Interviewer: What chemical problem does this site pose?

Designer: It is two surfaces in one. The target is the bacterial glycine cleavage system protein H, or perhaps one domain of it. One part of the site is crowded with positive charge from arginines and lysines, while beside it lies a greasy patch with an exposed tryptophan. A binder has to offer acids to the first and well-fitted hydrophobic side chains to the second. An acidic residue of the target also sits among the basic ones, so negative charge can't go just anywhere. Everything here, contacts and rankings alike, is computed from models, and no affinity has been measured.

Interviewer: Here are the sequences we start from.
Target: MDCNGCEFRPELYYDPEYQIWVRVEEGGLLAVGMTDISQTIAGKILHVRVRRPGTLRPAGKPVATIESGKWAGPVPNLFDCSIAAANTEVLEHPDLLNRRPYEAWIAKVAPAQSVEQALSVLLTGEAAWAGYRARCARDDIRCKRLDA
Starting binder, 94 residues: RRFAHPNGPRVRINLNGDGDFDDDDDDDDVVIVDAVALNIRRSGSTIVADLETDFGIVIPAEIDLDTRRVSFIEGPGFPRQTIPVRLDDRLLRQ

Predicted complex (target, then binder):
């Protein structure tokens, strides 16, 4: 599924305000990354910093930060969690977020309450797609990826 | 990492968003981006500048001196957010 060349993955969960995707992983973990919209509007990602594994993050506190040539900002989190892992390939090669945004996870987190509670504050399916489409249309976003 | 222009006025950007620059957590628990302001222009209570981060990335920004917050023109967030900053005294005089 796509709008204006911006890929959407309907099986993922989303924070549509910050254009962050969340994927359910094994072991009760959730992986987080940038959507095709977010990597496009941020521009080439130049630096990524992830909070140290074991760090507790209350809902609303960022799990990571990202810098590009036009923006610095948080990777937010909508549920209480702890950091389980940072993706060292992304830390060493931040532009993987621009080349393969849906493969290049930034961090894995462990929800403090449950996976079900964490997913309950995210969007998925048609609601997530509607928000994704609306963002593309509102700002006339046309996605592109860096060369692999 | 070091600044290419280390003697300019400093801006500390708190990406936690809570305005607490003296976080008592771990040494890297507060998400702080240190920057130096370049090409500074002032209009009333607003500064427009290029912020060189401690990783050498230069980002155009607008700083509101009354609220002590910075904004960037674009970003993944929606709506666009302003972020708390602590400012060098050289930016506060004038």
């Amino acid at each position: 599924m796509d709008c204006n060349g911006c890929e959407f993955r309907p099986e993922l969960y989303y924070d549509p305000e910050y254009q962050i995707w969340v994927r359910v992983e094994e072991g009760g973990l959730l992986a987080v990354g940038m959507t095709d919209i977010s990597q496009t509007i941020a521009g080439k990602i130049l630096h990524v910093r992830v909070r140290r594994p074991g760090t507790l993050r209350p809902a609303g506190k960022p799990v990571a930060t990202i810098e590009s040539g036009k923006w610095a900002g948080p990777v937010p989190n909508l549920f209480d969690c702890s950091i389980a892992a940072a993706n060292t390939e992304v830390l060493e090669h931040p532009d993987l977020l621009n080349r393969r945004p849906y493969e290049a996870w930034i961090a894995k987190v462990a929800p403090a309450q449950s996976v079900e509670q964490a997913l309950s504050v995210l969007l998925t399916g048609e609601a997530a797609w509607a928000g994704y489409r609306a963002r593309c249309a509102r700002d006339d976003i046309r996605c592109k990826r860096l060369d692999a | 990492r070091r600044f290419a222009h280390p003697n300019g006025p400093r801006v500390r950007i708190n990406l936690n968003g809570d305005g607490d620059f003296d976080d008592d957590d771990d040494d890297d628990d507060v998400v702080i981006v240190d920057a130096v302001a370049l090409n500074i222009r002032r209009s009333g209570s607003t500064i427009v500048a290029d912020l060189e981060t401690d990783f050498g990335i230069v980002i155009p920004a607008e700083i509101d001196l009354d609220t002590r917050r910075v904004s960037f023109i674009e970003g993944p967030g929606f709506p666009r957010q302003t972020i708390p900053v602590r400012l060098d005294d050289r930016l506060l005089r004038q």

Interviewer: How does the starting binder sit on the target?

Designer: Its acidic loop runs along the basic side, where D28 pairs with the target's R52 and D29 with R51. F55, I57 and I59 cross the middle, over target residues from L46 to W71. F72, P76 and F78 cover the greasy end, around W71, A72 and S38.

Interviewer: The first step is V33K/E74W. What do the old residues do?

Designer: V33, on a strand, only grazes the target's E67. E74, in a loop, forms a salt bridge with the target's K70. The double change is expected to reduce affinity, so the starting design stays the running best. Neither new side chain is placed with confidence. A likely factor is that tryptophan has no charge with which to answer K70, but the pair can't be separated.

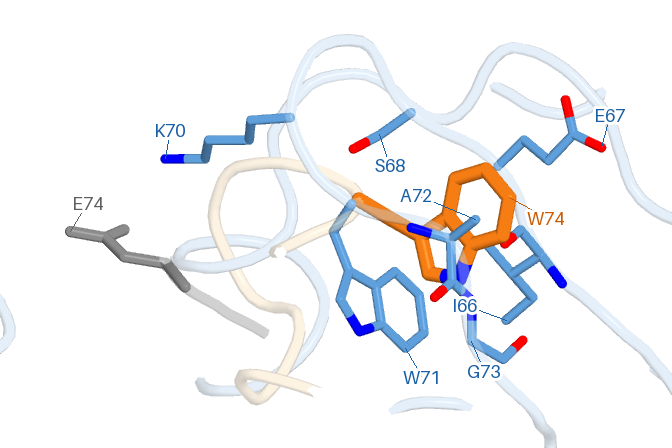
E74W on the binder, with the old side chain in gray, the new one in orange and target residues including E67, K70 and W71 in blue. Each close-up shows one of several predicted models, with close polar atoms joined by dashes; some don't hold up in repeat predictions, and the text doesn't count them.

Interviewer: Next is D27E/I83F, again on the starting design.

Designer: D27 sits in the acidic loop, lightly touching the target's R52. I83, on an edge strand, has only a slight contact with A72. Together the changes are predicted to boost binding, and both are carried forward. E27 now lightly touches R51, while F83 packs against P74. The larger aromatic ring probably covers more of the greasy surface, though nothing here isolates it from D27E.

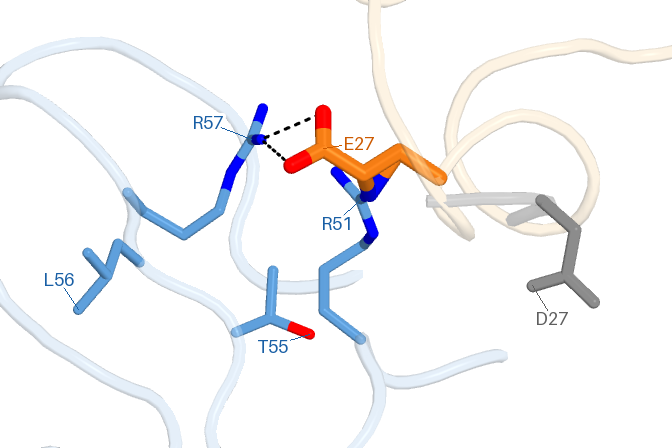
D27E on the binder, with the target's R51, T55, L56 and R57 drawn.

Interviewer: With E27 and F83 in place, the step is L15V/G77H.

Designer: L15 is a loop residue packed on the target's T65, A72 and G73. G77, in another loop, sits close to R135 without a firm contact. This version outperforms the running best in silico and replaces it. V15 keeps T65 and G73 but gives up A72, and H77 gains a hydrogen bond to R135 through its backbone, not its ring. Nearby, N16 trades a hydrogen bond with R57 for packing on P62. The smaller valine may simply suit a shallow spot, but the credit remains shared.

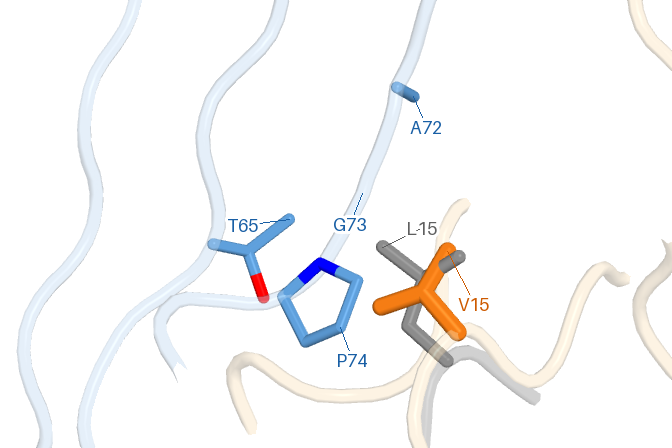
L15V on the binder, with the target's T65, A72, G73 and P74 drawn.

Interviewer: Then V30P/I57V, one change in a loop and one on a central strand.

Designer: V30 packs on the target's R49, R51 and A64, and its backbone hydrogen-bonds to T65. I57 packs on L46 and E67. Predicted binding falls sharply with this pair, so V30 and I57 stay. P30 keeps the backbone bond but no longer packs on A64, and V57 keeps only L46. Less hydrophobic packing is a reasonable inference, although the size of the drop goes beyond what these contacts explain.

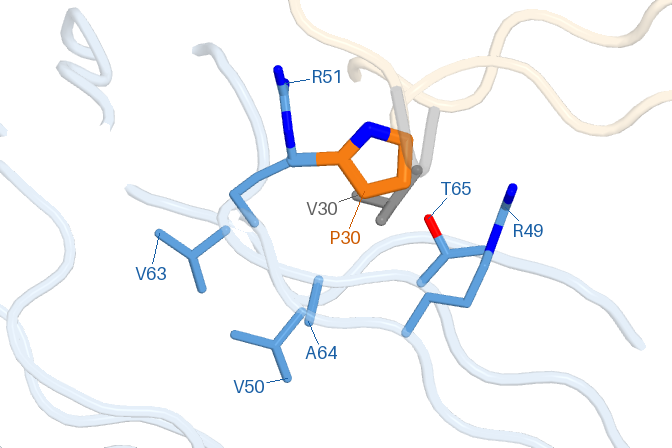
V30P on the binder, with target residues including R49, R51, A64 and T65 drawn.

Interviewer: The next step is D29E/F83L. Both keep the general character of the residue they replace.

Designer: They do. D29 lightly touches the target's R51, and F83 is the ring packed on P74. Even so, the pair underperforms in silico by a wide margin, and the running best is unchanged. E29 still only brushes R51, while L83 makes just light contact with A72, G73 and P74. Losing the aromatic ring at 83 plausibly matters, but D29E came with it, so the blame can't be assigned.

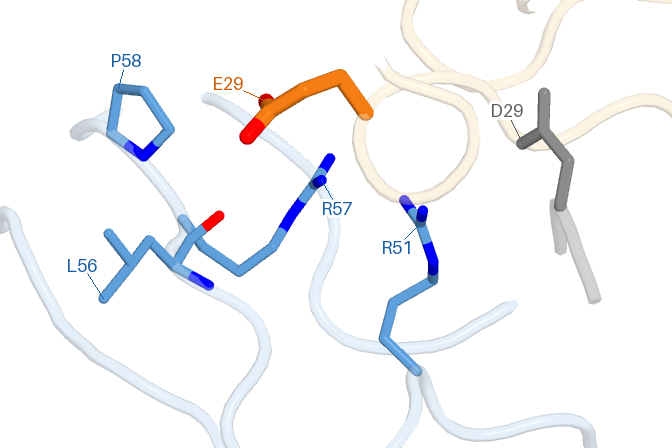
D29E on the binder, with the target's R51, L56, R57 and P58 drawn.

Interviewer: Now V31D/D54Q, which moves an acid into one loop and takes one out of another.

Designer: V31 packs on the target's P62. D54 sits close to the target's E67, acid facing acid. The two changes together are expected to enhance affinity, and both join the running best. D31 forms a salt bridge with R57, and Q54 lightly touches R49. The inference is about charge: one new attraction, one repulsion removed. How much each contributes is unknown.

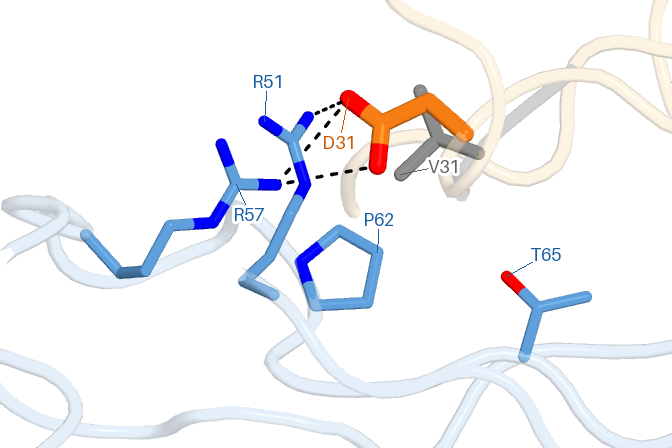
V31D on the binder, with the target's R51, R57, P62 and T65 drawn.

Interviewer: The step after that is V15A/V30P, so proline returns at position 30 with a different partner.

Designer: V15 now packs on the target's T65, G73 and P74. V30 covers R49, V50, R51 and A64, with its backbone bonded to T65. A large loss is predicted, and neither change is kept. A15 reaches only G73. P30 again keeps the backbone bond while packing on R49 and R51 alone. Shrinking two hydrophobic contacts at once likely hurts, and proline at 30 now has two poor results, both in company.

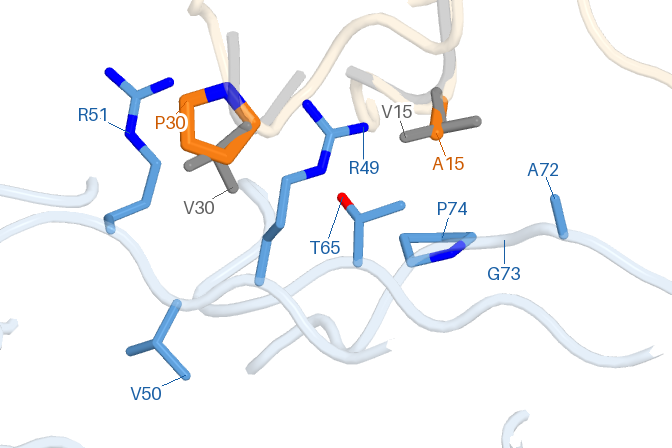
V30P and V15A on the binder, with target residues including R49, R51, T65 and G73 drawn.

Interviewer: What about D29N/F72E?

Designer: D29's backbone hydrogen-bonds to the target's R49. F72, on a strand, lies on W71 and A72. The double change is predicted to diminish binding severely, so the running best stands. Oddly, the local contacts look intact: N29 keeps the backbone bond, and E72 still packs on both residues and adds a side-chain hydrogen bond to the backbone of A72. Putting a charge against a greasy patch is probably costly, and N29 also gives up a negative charge near arginines, but the contacts alone don't account for the drop.

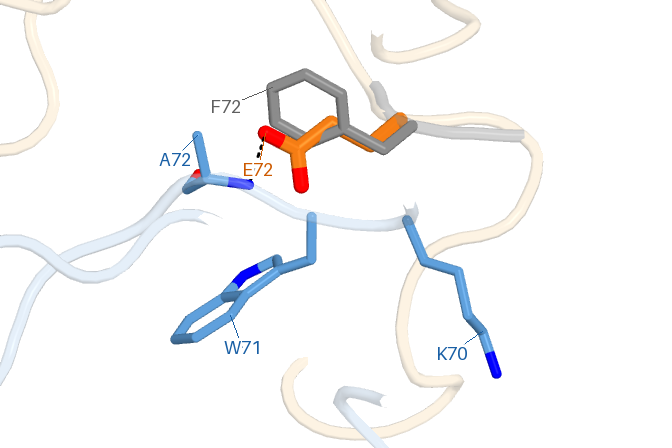
F72E on the binder, with the target's K70, W71 and A72 drawn.

Interviewer: Next comes D25T/P79L.

Designer: D25 is in the acidic loop but has no steady contact with the target. P79, in a loop at the far end, packs on the target's E17 and Y18. This pair is expected to reduce affinity, and it is dropped. T25 still touches nothing steadily, and L79 only grazes Y18. The weaker packing at 79 is the visible clue, though not proof.

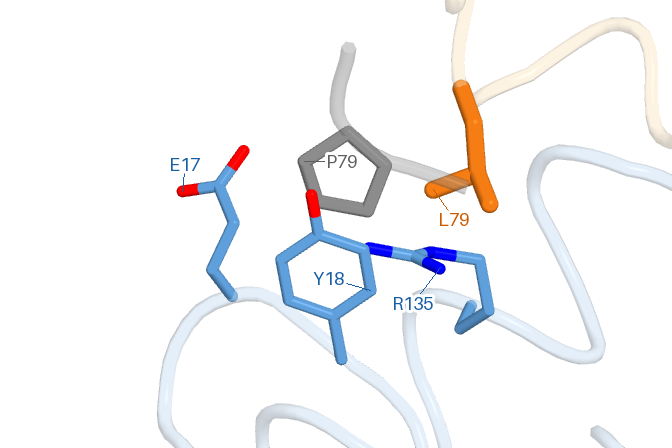
P79L on the binder, with the target's E17, Y18 and R135 drawn.

Interviewer: And D28E/R80L?

Designer: D28 now packs on the target's R51 and forms a salt bridge with it. R80 lies beside Y18, scarcely in contact. Predicted binding is about the same as before, so the running best isn't replaced. E28 has only light contact with R49 and R51, while L80 packs on Y18. A weaker charge pair and a better hydrophobic contact may offset each other.

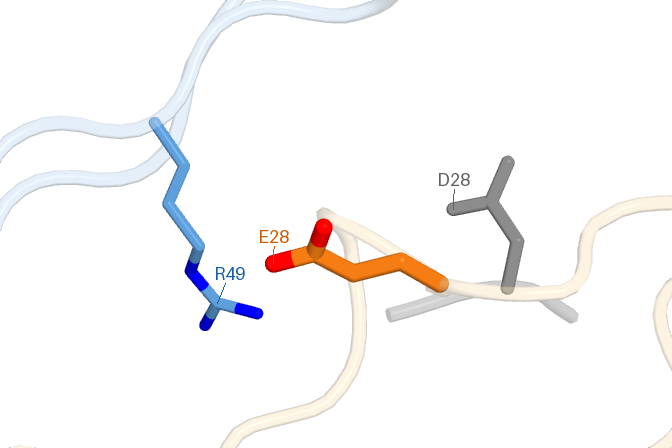
D28E on the binder, with the target's R49 drawn.

Interviewer: The next step, F55Y/P79F, swaps one aromatic for another and puts a ring where there was a proline.

Designer: F55 packs on the target's H47 and R49, and P79 on E17 and Y18. The result underperforms the running best in silico, so F55 and P79 remain. Yet Y55 and F79 each touch the same target residues as before. The contacts offer no explanation.

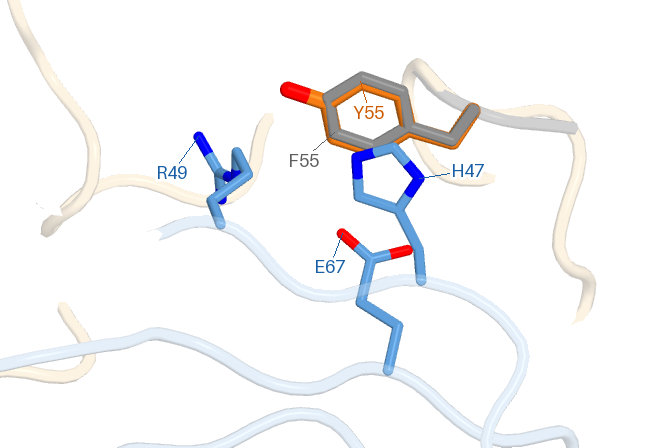
F55Y on the binder, with the target's H47, R49 and E67 drawn.

Interviewer: Tyrosine comes up again in N16Y/F55Y, this time at two positions.

Designer: N16 packs on the target's P62, and F55 sits on H47 and R49 as before. The pair is predicted to bind far less well, and it is set aside. On paper it gains contacts: Y16 packs on K61 and P62, and Y55 reaches E67 and hydrogen-bonds to R49. Elsewhere, the backbone bond from H77 to R135 disappears. Any fuller reason would be guesswork, but more contacts clearly don't guarantee a better prediction.

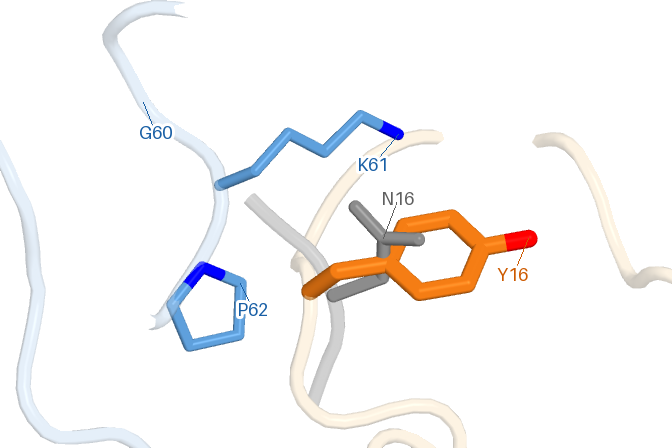
N16Y on the binder, with the target's G60, K61 and P62 drawn.

Interviewer: Then D25V/P76K.

Designer: D25 still has no steady partner. P76 is a loop residue nestled against the target's I41, A42 and W71. With both changed, the design is expected to lose affinity, and the running best holds. V25 finds no partner either, and K76 makes no steady contact at all. A charged lysine is poorly suited to replace a small hydrophobic residue on a greasy surface, which probably contributes.

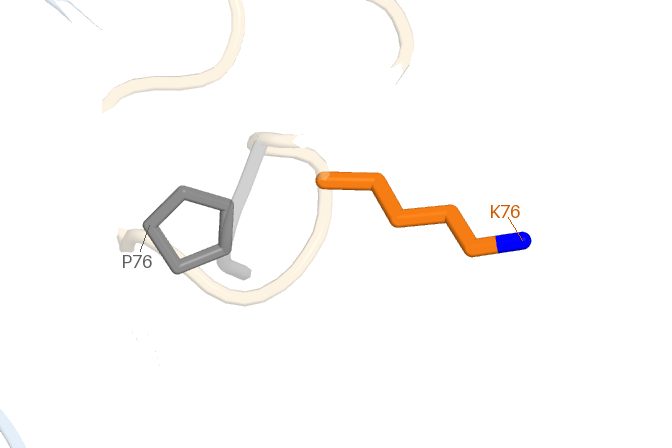
P76K on the binder, where no target residue is close enough to be drawn.

Interviewer: Now D28P/F55L.

Designer: D28 holds its salt bridge with the target's R51, and F55 covers H47 and R49. The double change is predicted to weaken binding, so it isn't adopted. P28 has no steady contact, and L55 keeps H47 but not R49. Proline can't supply the lost negative charge, and leucine lacks the ring, so either could be responsible.

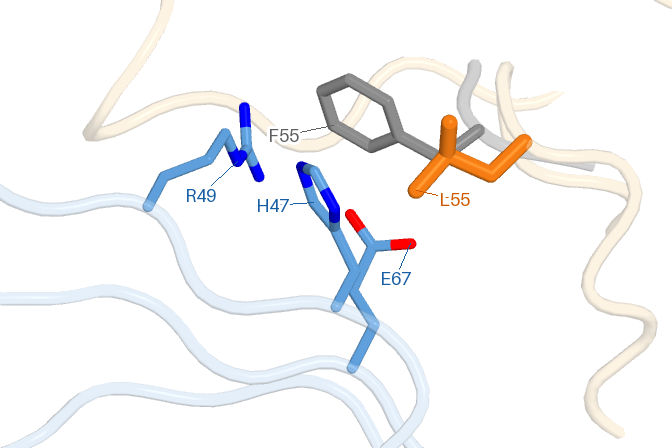
F55L on the binder, with the target's H47, R49 and E67 drawn.

Interviewer: And D25P/F55K?

Designer: Once more D25 touches nothing steadily, while F55 packs on the target's H47 and R49. This one also ranks below the running best in silico and goes no further. P25 gains no contact, and K55 packs on H47 alone. A positive charge close to R49 is likely unwelcome.

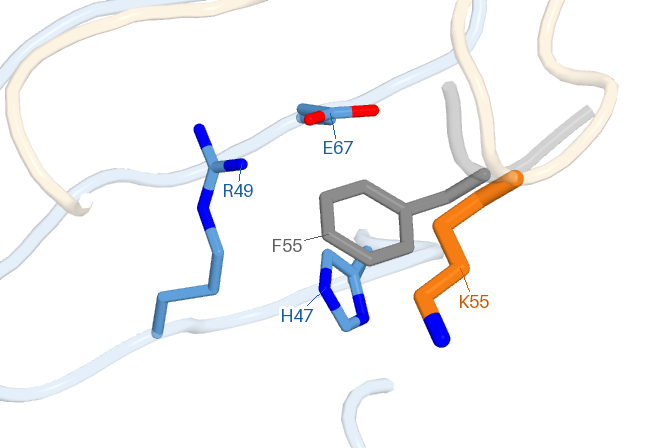
F55K on the binder, with the target's H47, R49 and E67 drawn.

Interviewer: So which design comes out on top?

Designer: The one that carries D27E, I83F, L15V, G77H, V31D and D54Q. It is predicted to bind far better than the starting design, and its modelled interface is confident.
Final binder: RRFAHPNGPRVRINVNGDGDFDDDDDEDDVDIVDAVALNIRRSGSTIVADLETQFGIVIPAEIDLDTRRVSFIEGPHFPRQTFPVRLDDRLLRQ

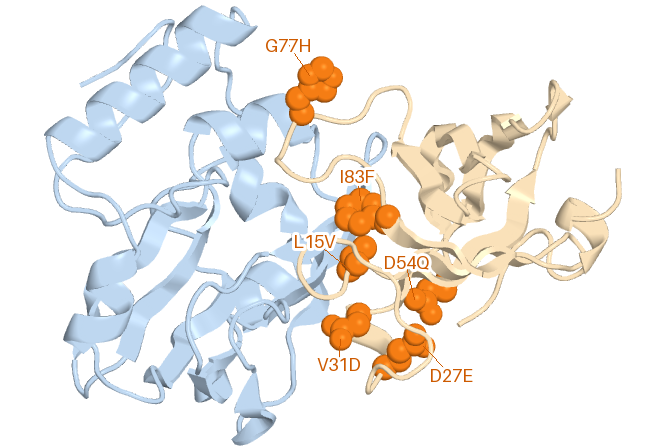
The whole final complex, with the target in pale blue, the binder in pale orange and the side chains that differ from the start as orange spheres.

Interviewer: What does this target want from a binder?

Designer: The predictions favor acids facing the basic side: D28 toward R51 and D31 toward R57. Glutamate at 28 came out even, alongside R80L. D29 is best left alone, since both replacements sat in pairs that fell sharply. Near the target's E67, an acid looks unwise, and neutral Q54 belongs to an improved pair.

Across the middle and the greasy end, they favor hydrophobic side chains of the right shape: V15, V30, F55, I57, F72, P76, P79 and F83. At 55, tyrosine, leucine and lysine all rank lower, which makes phenylalanine the best-supported choice, even though each came with a partner. Proline at 30 does badly twice. At 83, phenylalanine appears in a better pair than isoleucine, and leucine in a much worse one.

What to avoid is charge on the greasy patch, as with F72E or P76K, and trimming the hydrophobic contacts. Position 25 teaches little, because it never touches the target steadily. And since every step changes two residues, these remain leanings about positions, not verdicts on single changes.